# Nanobody mutants against a Bacillales monooxygenase

The target is an antibiotic biosynthesis monooxygenase from Bacillales.

Target sequence: MESIVITAILKPKENMADQLLTELNKVLEASRAEAGCLNYVLHQSIEDDTFVLHETWKDKGALESHVASQHYQEYRANTADLVARREVFKLKTV

Starting nanobody, numbered sequentially along the chain: QVQLQESGGGLVQAGGSLRLSCAASGTIFRSYFMGWYRQAPGKERELVAGISGDGKAFYADSVKSRFTISRDNAKNTVYLQMNSLKPEDTAVYYCAAEHLDSPGRLYWGQGTQVTVSS

The predicted pose of the binder on its target:
Amino acid sequence: MESIVITAILKPKENMADQLLTELNKVLEASRAEAGCLNYVLHQSIEDDTFVLHETWKDKGALESHVASQHYQEYRANTADLVARREVFKLKTV
Amino acid sequence: QVQLQESGGGLVQAGGSLRLSCAASGTIFRSYFMGWYRQAPGKERELVAGISGDGKAFYADSVKSRFTISRDNAKNTVYLQMNSLKPEDTAVYYCAAEHLDSPGRLYWGQGTQVTVSS
């Protein structure tokens, strides 16, 4: 089974970048602790407030466990009103 | 695309029970995380309970031991059994879904009102 790469791009709403960062740091810590998490890195654009998550999951089951986790779903709920735009790419290495 | 329809809300006295239902339209319900959220007036929406495709559930601390989430994959329906209701459980309750192996879109129902009188 090949690993699964996720890139998530999150543009915060005006004046919400600090709150969004707080929530992203919570989910970052919990996600890195998951057994199937091979990589979980948070970046912020140097030109605007946009955040980018780069994630690598061991396999399909690891990604499913992540999405079903309490920490992930709390993060989704807590950030729903903080984000103007969220794009998620499920990727394979070419 | 997944469409969600909640039902079962209403007015109930403190100490009473309600059972919420959320019917999902879609091809493979088992492939979705299903959750219940609530939003009280003047408060942020909060996660109440969640259940994975294989039936593993979790609960917010405020509702543990009183609420039970379950799913019926044959009927494409998730349930929230709410017992020992308190006035602070008063809220609009929302069903939500996210695909387990293609994350990115969180689908929401329209919500159902639960009102617990003292």
């Amino acid at each position: 089974m090949e690993s699964i790469v996720i890139t998530a791009i999150l543009k915060p709403k005006e004046n919400m970048a600090d709150q969004l960062l707080t929530e992203l740091n919570k989910v970052l810590e919990a996600s890195r602790a998951e057994a199937g998490c091979l990589n979980y890195v948070l970046h912020q654009s140097i030109e605007d407030d946009t955040f980018v998550l780069h994630e690598t999951w061991k396999d399909k089951g690891a990604l499913e466990s992540h999405v079903a986790s309490q920490h992930y779903q709390e993060y989704r709920a807590n950030t729903a009103d903080l984000v103007a735009r969220r794009e998620v790419f499920k990727l394979k290495t070419v | 695309q997944v469409q969600l329809q909640e039902s079962g809300g209403g007015l109930v006295q403190a100490g009473g029970s309600l059972r919420l239902s959320c019917a999902a339209s879609g091809t493979i319900f088992r492939s979705y995380f299903m959750g219940w959220y609530r939003q009280a007036p003047g408060k942020e929406r909060e996660l109440v309970a969640g259940i994975s495709g294989d039936g593993k559930a979790f609960y917010a601390d405020s509702v543990k031991s009183r609420f039970t989430i379950s799913r019926d994959n044959a009927k494409n329906t998730v349930y929230l059994q709410m017992n020992s209701l308190k006035p602070e459980d008063t809220a609009v309750y929302y069903c939500a879904a996210e695909h387990l192996d293609s994350p990115g879109r969180l689908y929401w129902g329209q919500g159902t009102q639960v009102t617990v009188s003292s």

All structures and mutation effects described here are computed predictions, not measurements.

## L106F

Is L106F likely to make the binder stickier toward the target? No, likely much less sticky.

Leu106, in the binder's CDR3 loop, rests against target Arg76. Phenylalanine keeps the position hydrophobic but adds a rigid ring, and the mutant has no reliable predicted pose. The contacts do not reveal why.

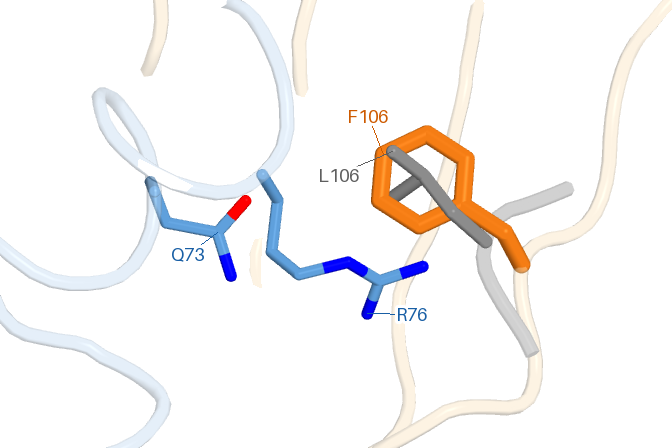
L106F beside target Gln73 and Arg76, with the old side chain gray, the new one orange and target residues blue. Throughout, dashed lines are the polar contacts of just the one model drawn; the text goes by what most predictions agree on, which may be fewer bonds.

## D101K

What does D101K do to target engagement? It probably weakens it greatly.

Binder Asp101, in CDR3, touches target Lys60 and the like-charged Glu64, and its backbone hydrogen-bonds to Lys90. With lysine, no dependable complex emerges. Reversing the charge may simply trade repulsion from Glu64 for repulsion from the two target lysines.

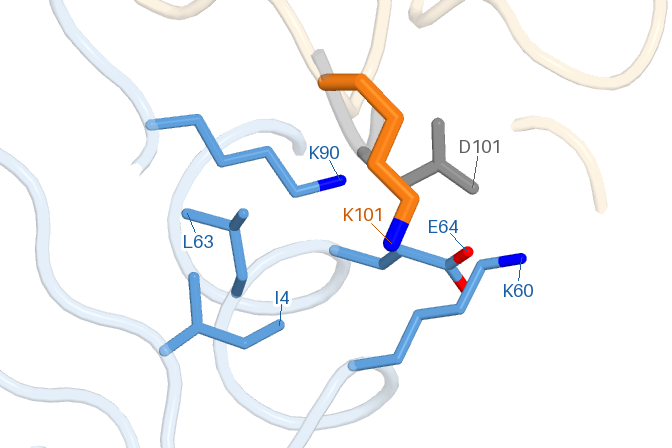
D101K laid onto the parent's pose, near target Lys60, Glu64 and Lys90.

## F33G/F58M

Is F33G/F58M harmful or helpful? Very harmful, apparently.

Binder Phe33 in CDR1 covers target Ala68 and Gln73, while Phe58 in CDR2 lies against Ser69, Gln70 and Gln73. Removing both rings leaves the docking uncertain, and the blame cannot be divided between them.

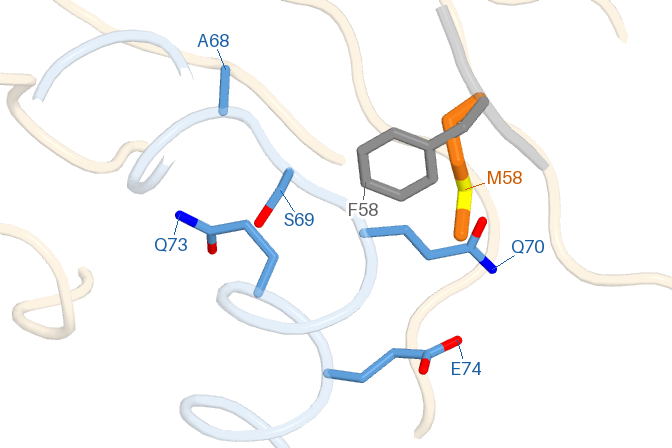
F58M laid onto the parent's pose, near target Ser69, Gln70 and Gln73.

## L106P

Might the L106P mutant be expected to bind the target more poorly? Yes, far poorer binding is expected.

No convincing pose remains. Proline restricts the backbone and has less reach than leucine, so it may both distort CDR3 and give up the contact with target Arg76.

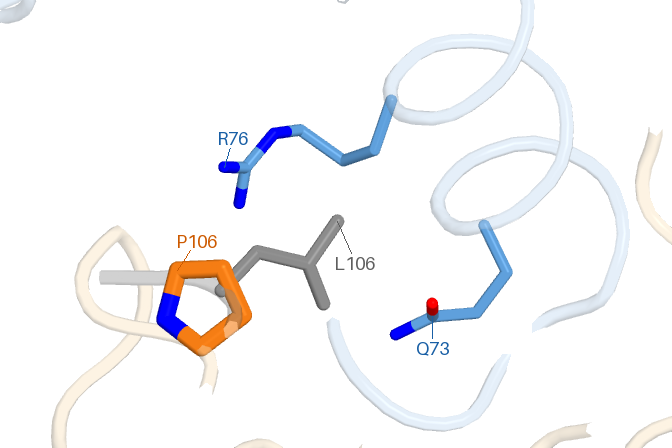
L106P beside target Gln73 and Arg76.

## F33A

Which word suits the predicted binding of F33A, stronger or weaker? Neither; it is about equal.

Binder Ala33 still touches target Ala68 but no longer reaches Gln73, and binder Glu98 loses its hydrogen bond to that glutamine. The ring at position 33 seems dispensable here, though removing it gains nothing. The starting sequence remains the parent sequence.

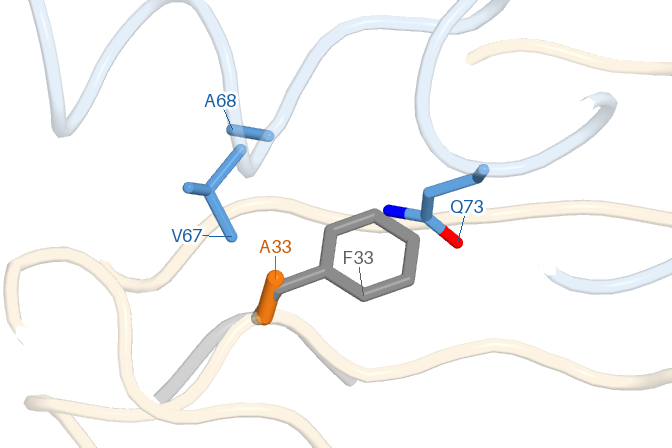
F33A beside target Val67, Ala68 and Gln73.

## D101T/L106F

Is D101T/L106F likely to make the binder stickier? Yes, likely stickier, and this becomes the parent sequence.

Binder Thr101 keeps the contacts with target Lys60, Glu64 and Lys90 without placing a negative charge beside Glu64. Phe106 lies on Arg76, as leucine did. New hydrogen bonds join binder Ser102 to target Lys90 and the binder's Gly104 backbone to Arg76.

L106F alone fares badly, so its effect depends on position 101. Relief of charge repulsion is a plausible reason, but without a D101T single mutant we cannot tell what the phenylalanine adds.

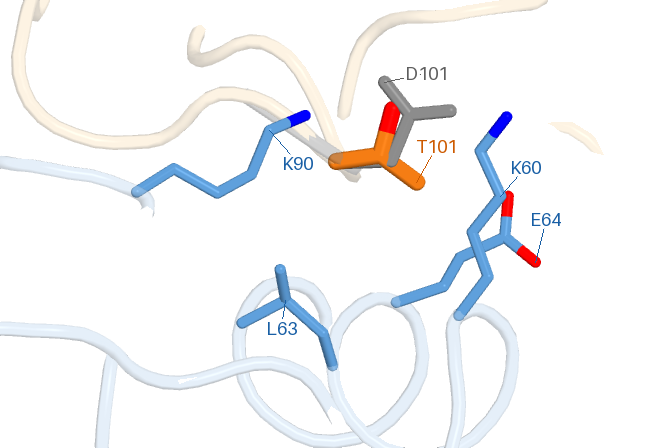
D101T beside target Lys60, Glu64 and Lys90.

## R105A

What is the consequence of R105A for target engagement? Probably stronger engagement, so the mutation joins the parent sequence.

Binder Arg105, in CDR3, has no lasting target contact, and alanine only grazes Arg76. Yet the pose shifts. Binder Tyr37 now hydrogen-bonds to the backbone of target Gln73, and Lys56 bonds to target Ser65. Less favorably, binder Asp54 approaches the like-charged Glu64, while Phe58 leaves target Ser69 and Glu98 leaves Val67.

Removing a bulky positive side chain may let the loop settle against a surface bearing Arg76, Arg86 and Lys90.

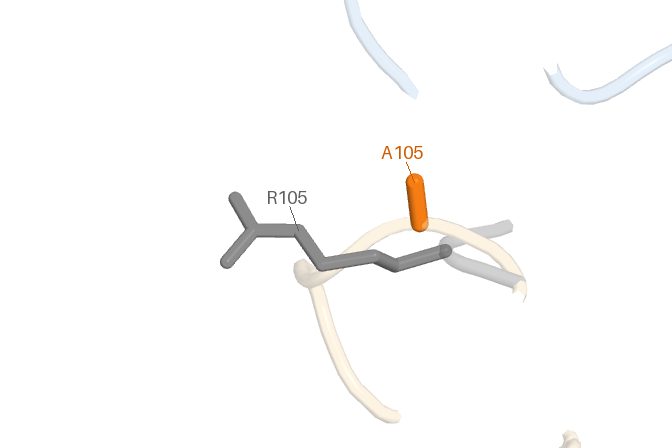
R105A with the old binder laid onto the new pose, and no target residue close enough to draw.

## F58M/S102W

Is F58M/S102W harmful or helpful? Decidedly harmful, by prediction.

Binder Met58 keeps the contact with target Gln70 and adds Ser69. In CDR3, Ser102 only brushes target Arg86, and the much larger tryptophan finds no steady partner. Binder Glu98 also stops packing against Gln73. Either mutation could be responsible, and these modest contact changes hardly explain so large a drop.

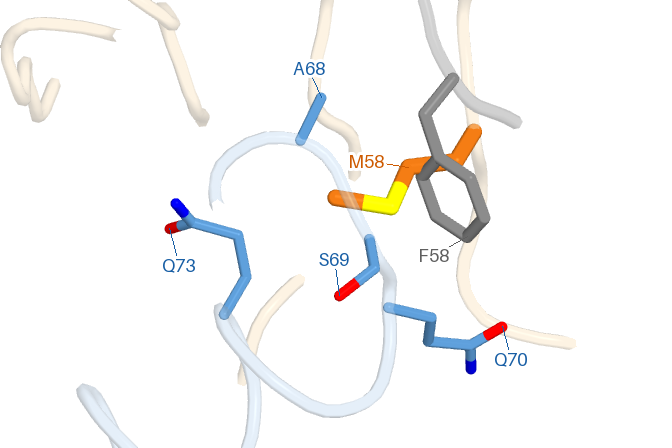
F58M beside target Ala68, Ser69, Gln70 and Gln73.

## F33P/D54N

Should we expect F33P/D54N to bind more poorly? Yes, much poorer binding is predicted.

Asparagine removes the charge that binder Asp54, in CDR2, holds near target Glu64. Proline replaces the ring lying on target Ala68 and Gln73. The pair yields no trustworthy pose. Since alanine is tolerated earlier at position 33, backbone strain from proline is one possibility, but neither mutation is tested alone.

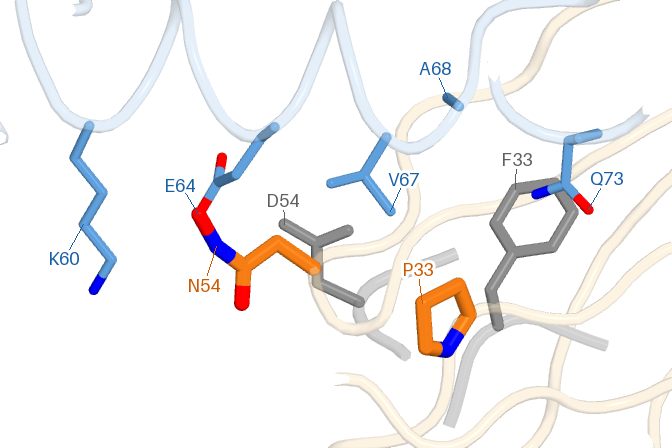
F33P/D54N near target Glu64, Ala68 and Gln73.

## Y59Q

Is the modelled binding of Y59Q stronger or weaker? Neither; it is about the same, and the parent sequence stays.

Neither tyrosine nor glutamine at this CDR2 position holds a steady target contact. The hydrogen bond from binder Lys56 to target Ser65 disappears at little apparent cost, suggesting that it contributes little.

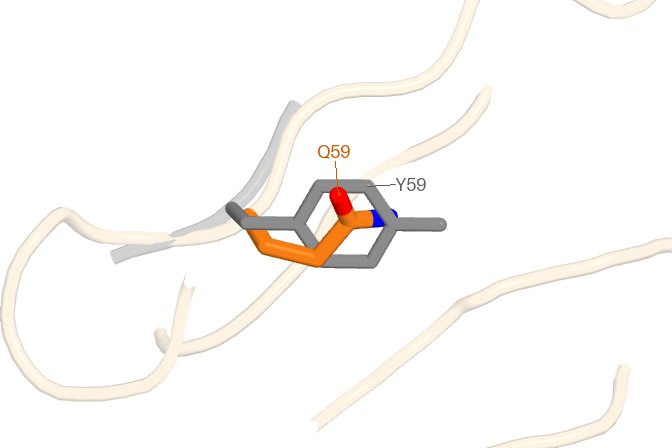
Y59Q, with no target residue close enough to draw.

## L100I

Is L100I likely to make the binder stickier? No, likely far less sticky.

In the parent sequence, CDR3's Leu100 nestles among target Leu63, Val67, Tyr72, Val88 and Lys90, between helix and strand, and its backbone hydrogen-bonds to Arg86. Isoleucine gives no reliable pose. It is just as large and hydrophobic but branches closer to the backbone, which suggests that this pocket selects for shape.

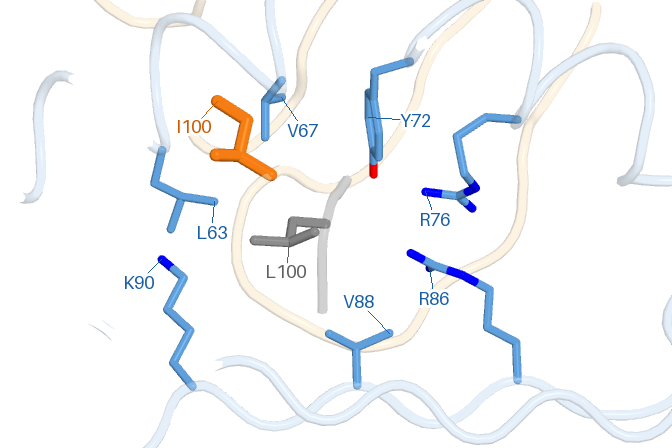
L100I laid onto the parent's pose, among target Leu63, Val67, Tyr72, Arg86, Val88 and Lys90.

## F33L/F106E

How does F33L/F106E affect target engagement? Engagement is probably much weaker.

Binder Phe33 lies on target Ala68 and Gln73, and Phe106 now spans Arg76, Ala77 and Ala80. The mutant has no settled docking. Glutamate might pair with the arginine, but it is a poor cover for two alanines. That makes F106E a reasonable suspect, although F33L may contribute.

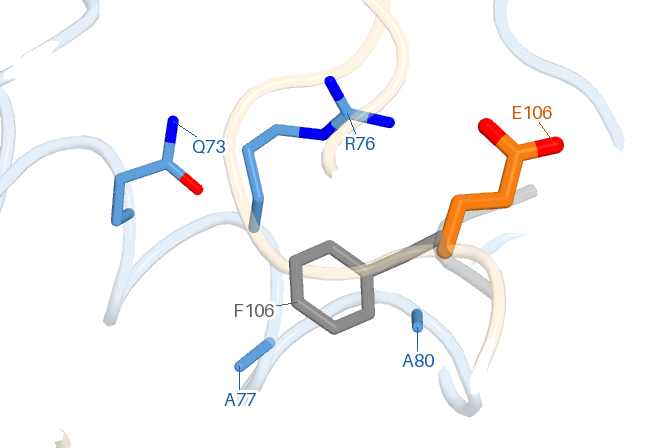
F106E laid onto the parent's pose, near target Arg76, Ala77 and Ala80.

## F106S

Is F106S harmful or helpful? Strongly harmful, it appears.

Binder Ser106 scarcely reaches target Arg76 and leaves Ala77 and Ala80 altogether. The pose moves, bringing binder Leu100 and Thr101 against target Glu64 and breaking the bond from Tyr37 to the Gln73 backbone. This single mutation suggests that the parent's pose relies on a large nonpolar side chain covering this stretch of helix.

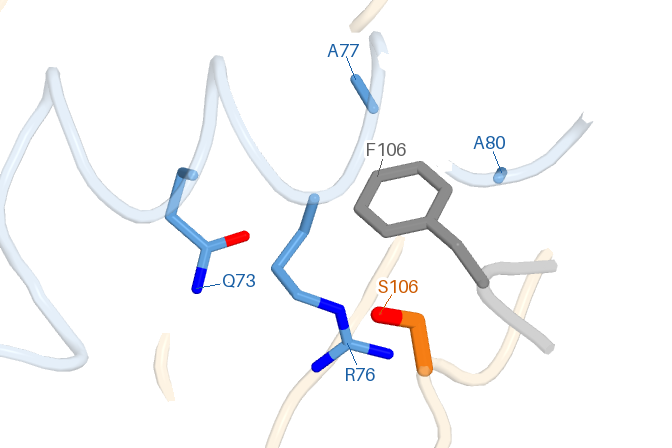
F106S beside target Arg76, Ala77 and Ala80.

## L100I/F106H

Might L100I/F106H be expected to bind more poorly? Yes, binding should be far poorer.

The mutations alter the binder's leucine in the pocket around target Val67 and Tyr72, and put a smaller, more polar ring in place of the one over Arg76, Ala77 and Ala80. No credible pose results. L100I does this by itself, so we learn little about histidine.

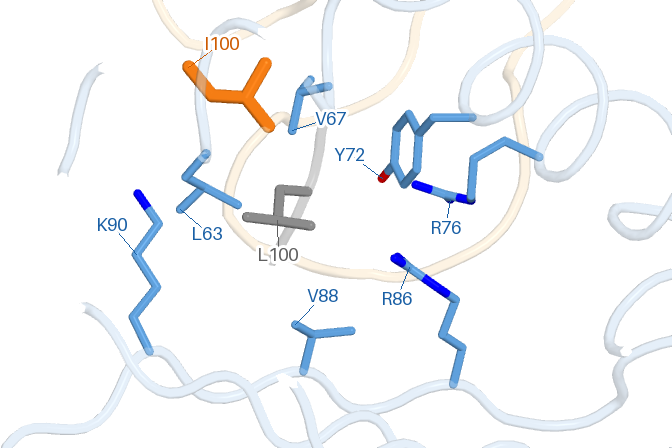
L100I laid onto the parent's pose, among target Leu63, Val67, Tyr72 and Val88.

## E98T/P103G

Which word fits the predicted binding of E98T/P103G, stronger or weaker? Weaker, by a wide margin.

Binder Glu98, in CDR3, hydrogen-bonds to target Tyr72 and Gln73 and forms a salt bridge with Arg76. The shorter, neutral threonine keeps only the Gln73 bond. Pro103 grazes target Arg86, and the more flexible glycine grazes Arg86 and Val88. Binder Leu100 also loses target Tyr72, and Phe106 loses Ala80. The broken polar network is a likely cause, though a looser loop could matter too.

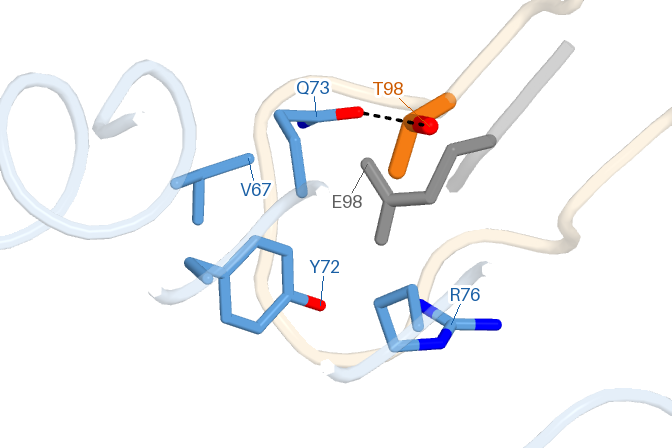
E98T beside target Tyr72, Gln73 and Arg76.

## A105G

Is A105G likely to make the binder stickier? Yes, likely stickier, and the mutant becomes the parent sequence.

Where binder Ala105 only brushes target Arg76, Gly105 hydrogen-bonds to it through the backbone. Glycine's freedom and lack of a side chain may let the loop turn toward the arginine. The bond from binder Lys56 to target Ser65 is lost, again without evident harm.

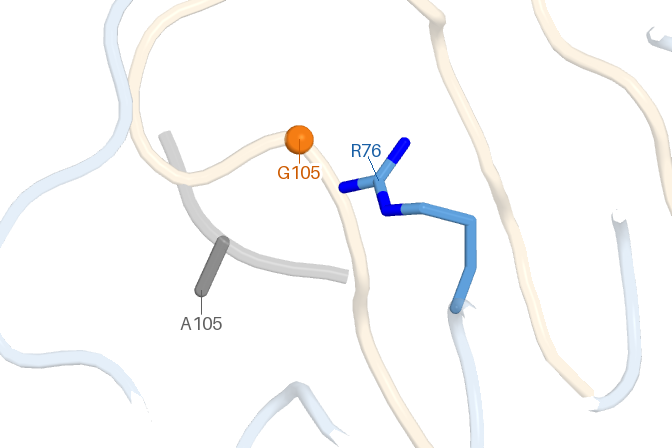
A105G beside target Arg76.

## E98I

What does E98I mean for target engagement? Probably much weaker engagement.

Binder Ile98 still lies against target Gln73 and Arg76, but it can form neither glutamate's hydrogen bonds nor its salt bridge. A new contact between binder Phe58 and Gln73 does not compensate. With position 98 changed alone, this supports the idea that its polar bonds matter more than packing.

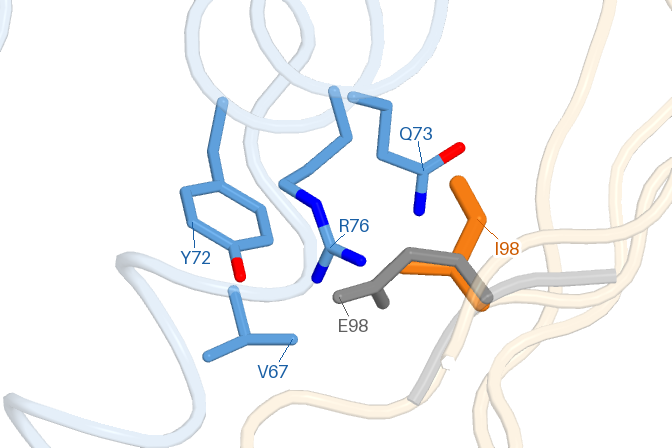
E98I beside target Tyr72, Gln73 and Arg76.

## L100M

Is L100M harmful or helpful? Very harmful, according to the prediction.

Binder Met100 touches only target Glu64, abandoning leucine's pocket and the backbone bond to Arg86. The pose shifts, and binder Tyr37 trades its bond with the Gln73 backbone for one with the side chain. With both unbranched methionine and isoleucine faring badly, hydrophobicity alone seems insufficient here.

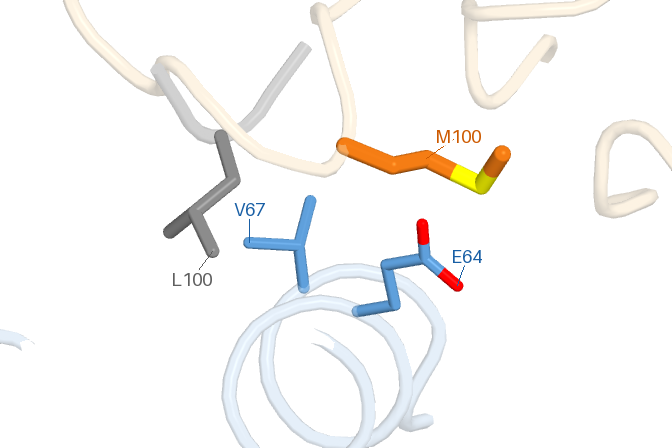
L100M near target Glu64 and Val67, with the old binder laid onto the new pose.

## F58R

Might F58R be expected to bind more poorly? Yes, far poorer binding is expected.

Binder Phe58 rests against target Gln70, and arginine leaves no dependable pose. A flat, neutral ring may suit this helix surface better than a flexible chain. Both mutants containing F58M also fare badly, which fits, although each carries a second mutation.

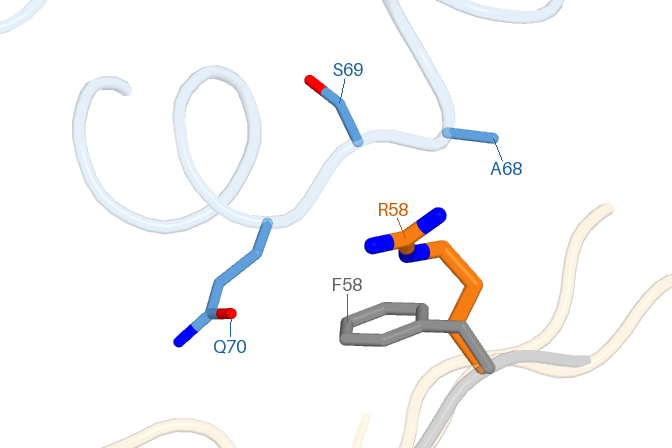
F58R laid onto the parent's pose, near target Ala68, Ser69 and Gln70.

## What this target wants from a binder

The best design overall is D101T/R105G/L106F relative to the start. Its modelled interface is confident, and it is predicted to bind far better than the starting nanobody.

Final sequence: QVQLQESGGGLVQAGGSLRLSCAASGTIFRSYFMGWYRQAPGKERELVAGISGDGKAFYADSVKSRFTISRDNAKNTVYLQMNSLKPEDTAVYYCAAEHLTSPGGFYWGQGTQVTVSS

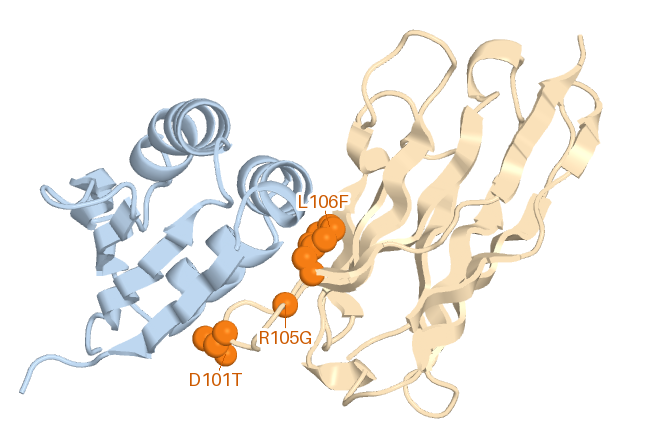
The final complex, with the target pale blue, the binder pale orange and the side chains that differ from the start as orange spheres.

The predictions favor an interface carried by three CDR3 side chains. Binder position 98 needs glutamate to link target Tyr72, Gln73 and Arg76. Position 100 needs leucine's shape in the pocket lined by target Leu63, Val67, Tyr72, Val88 and Lys90. Position 106 favors a large nonpolar group over target Arg76, Ala77 and Ala80, with phenylalanine succeeding in the company of Thr101.

Around these, the predictions prefer small, neutral residues: threonine at binder position 101, finally against target Val88 and Lys90, and glycine at 105, whose backbone joins that of His99 in bonding to target Arg76. Binder Phe58 is worth keeping against target Gln70. Framework residues Tyr37, Leu47 and Trp108 add helix contacts but are untested, while F33A and Y59Q appear tolerated.

The changes to avoid, by these predictions, are a neutral replacement for Glu98, even close substitutes for Leu100, a charge at 101, arginine at 58 or 105, and serine or proline at 106.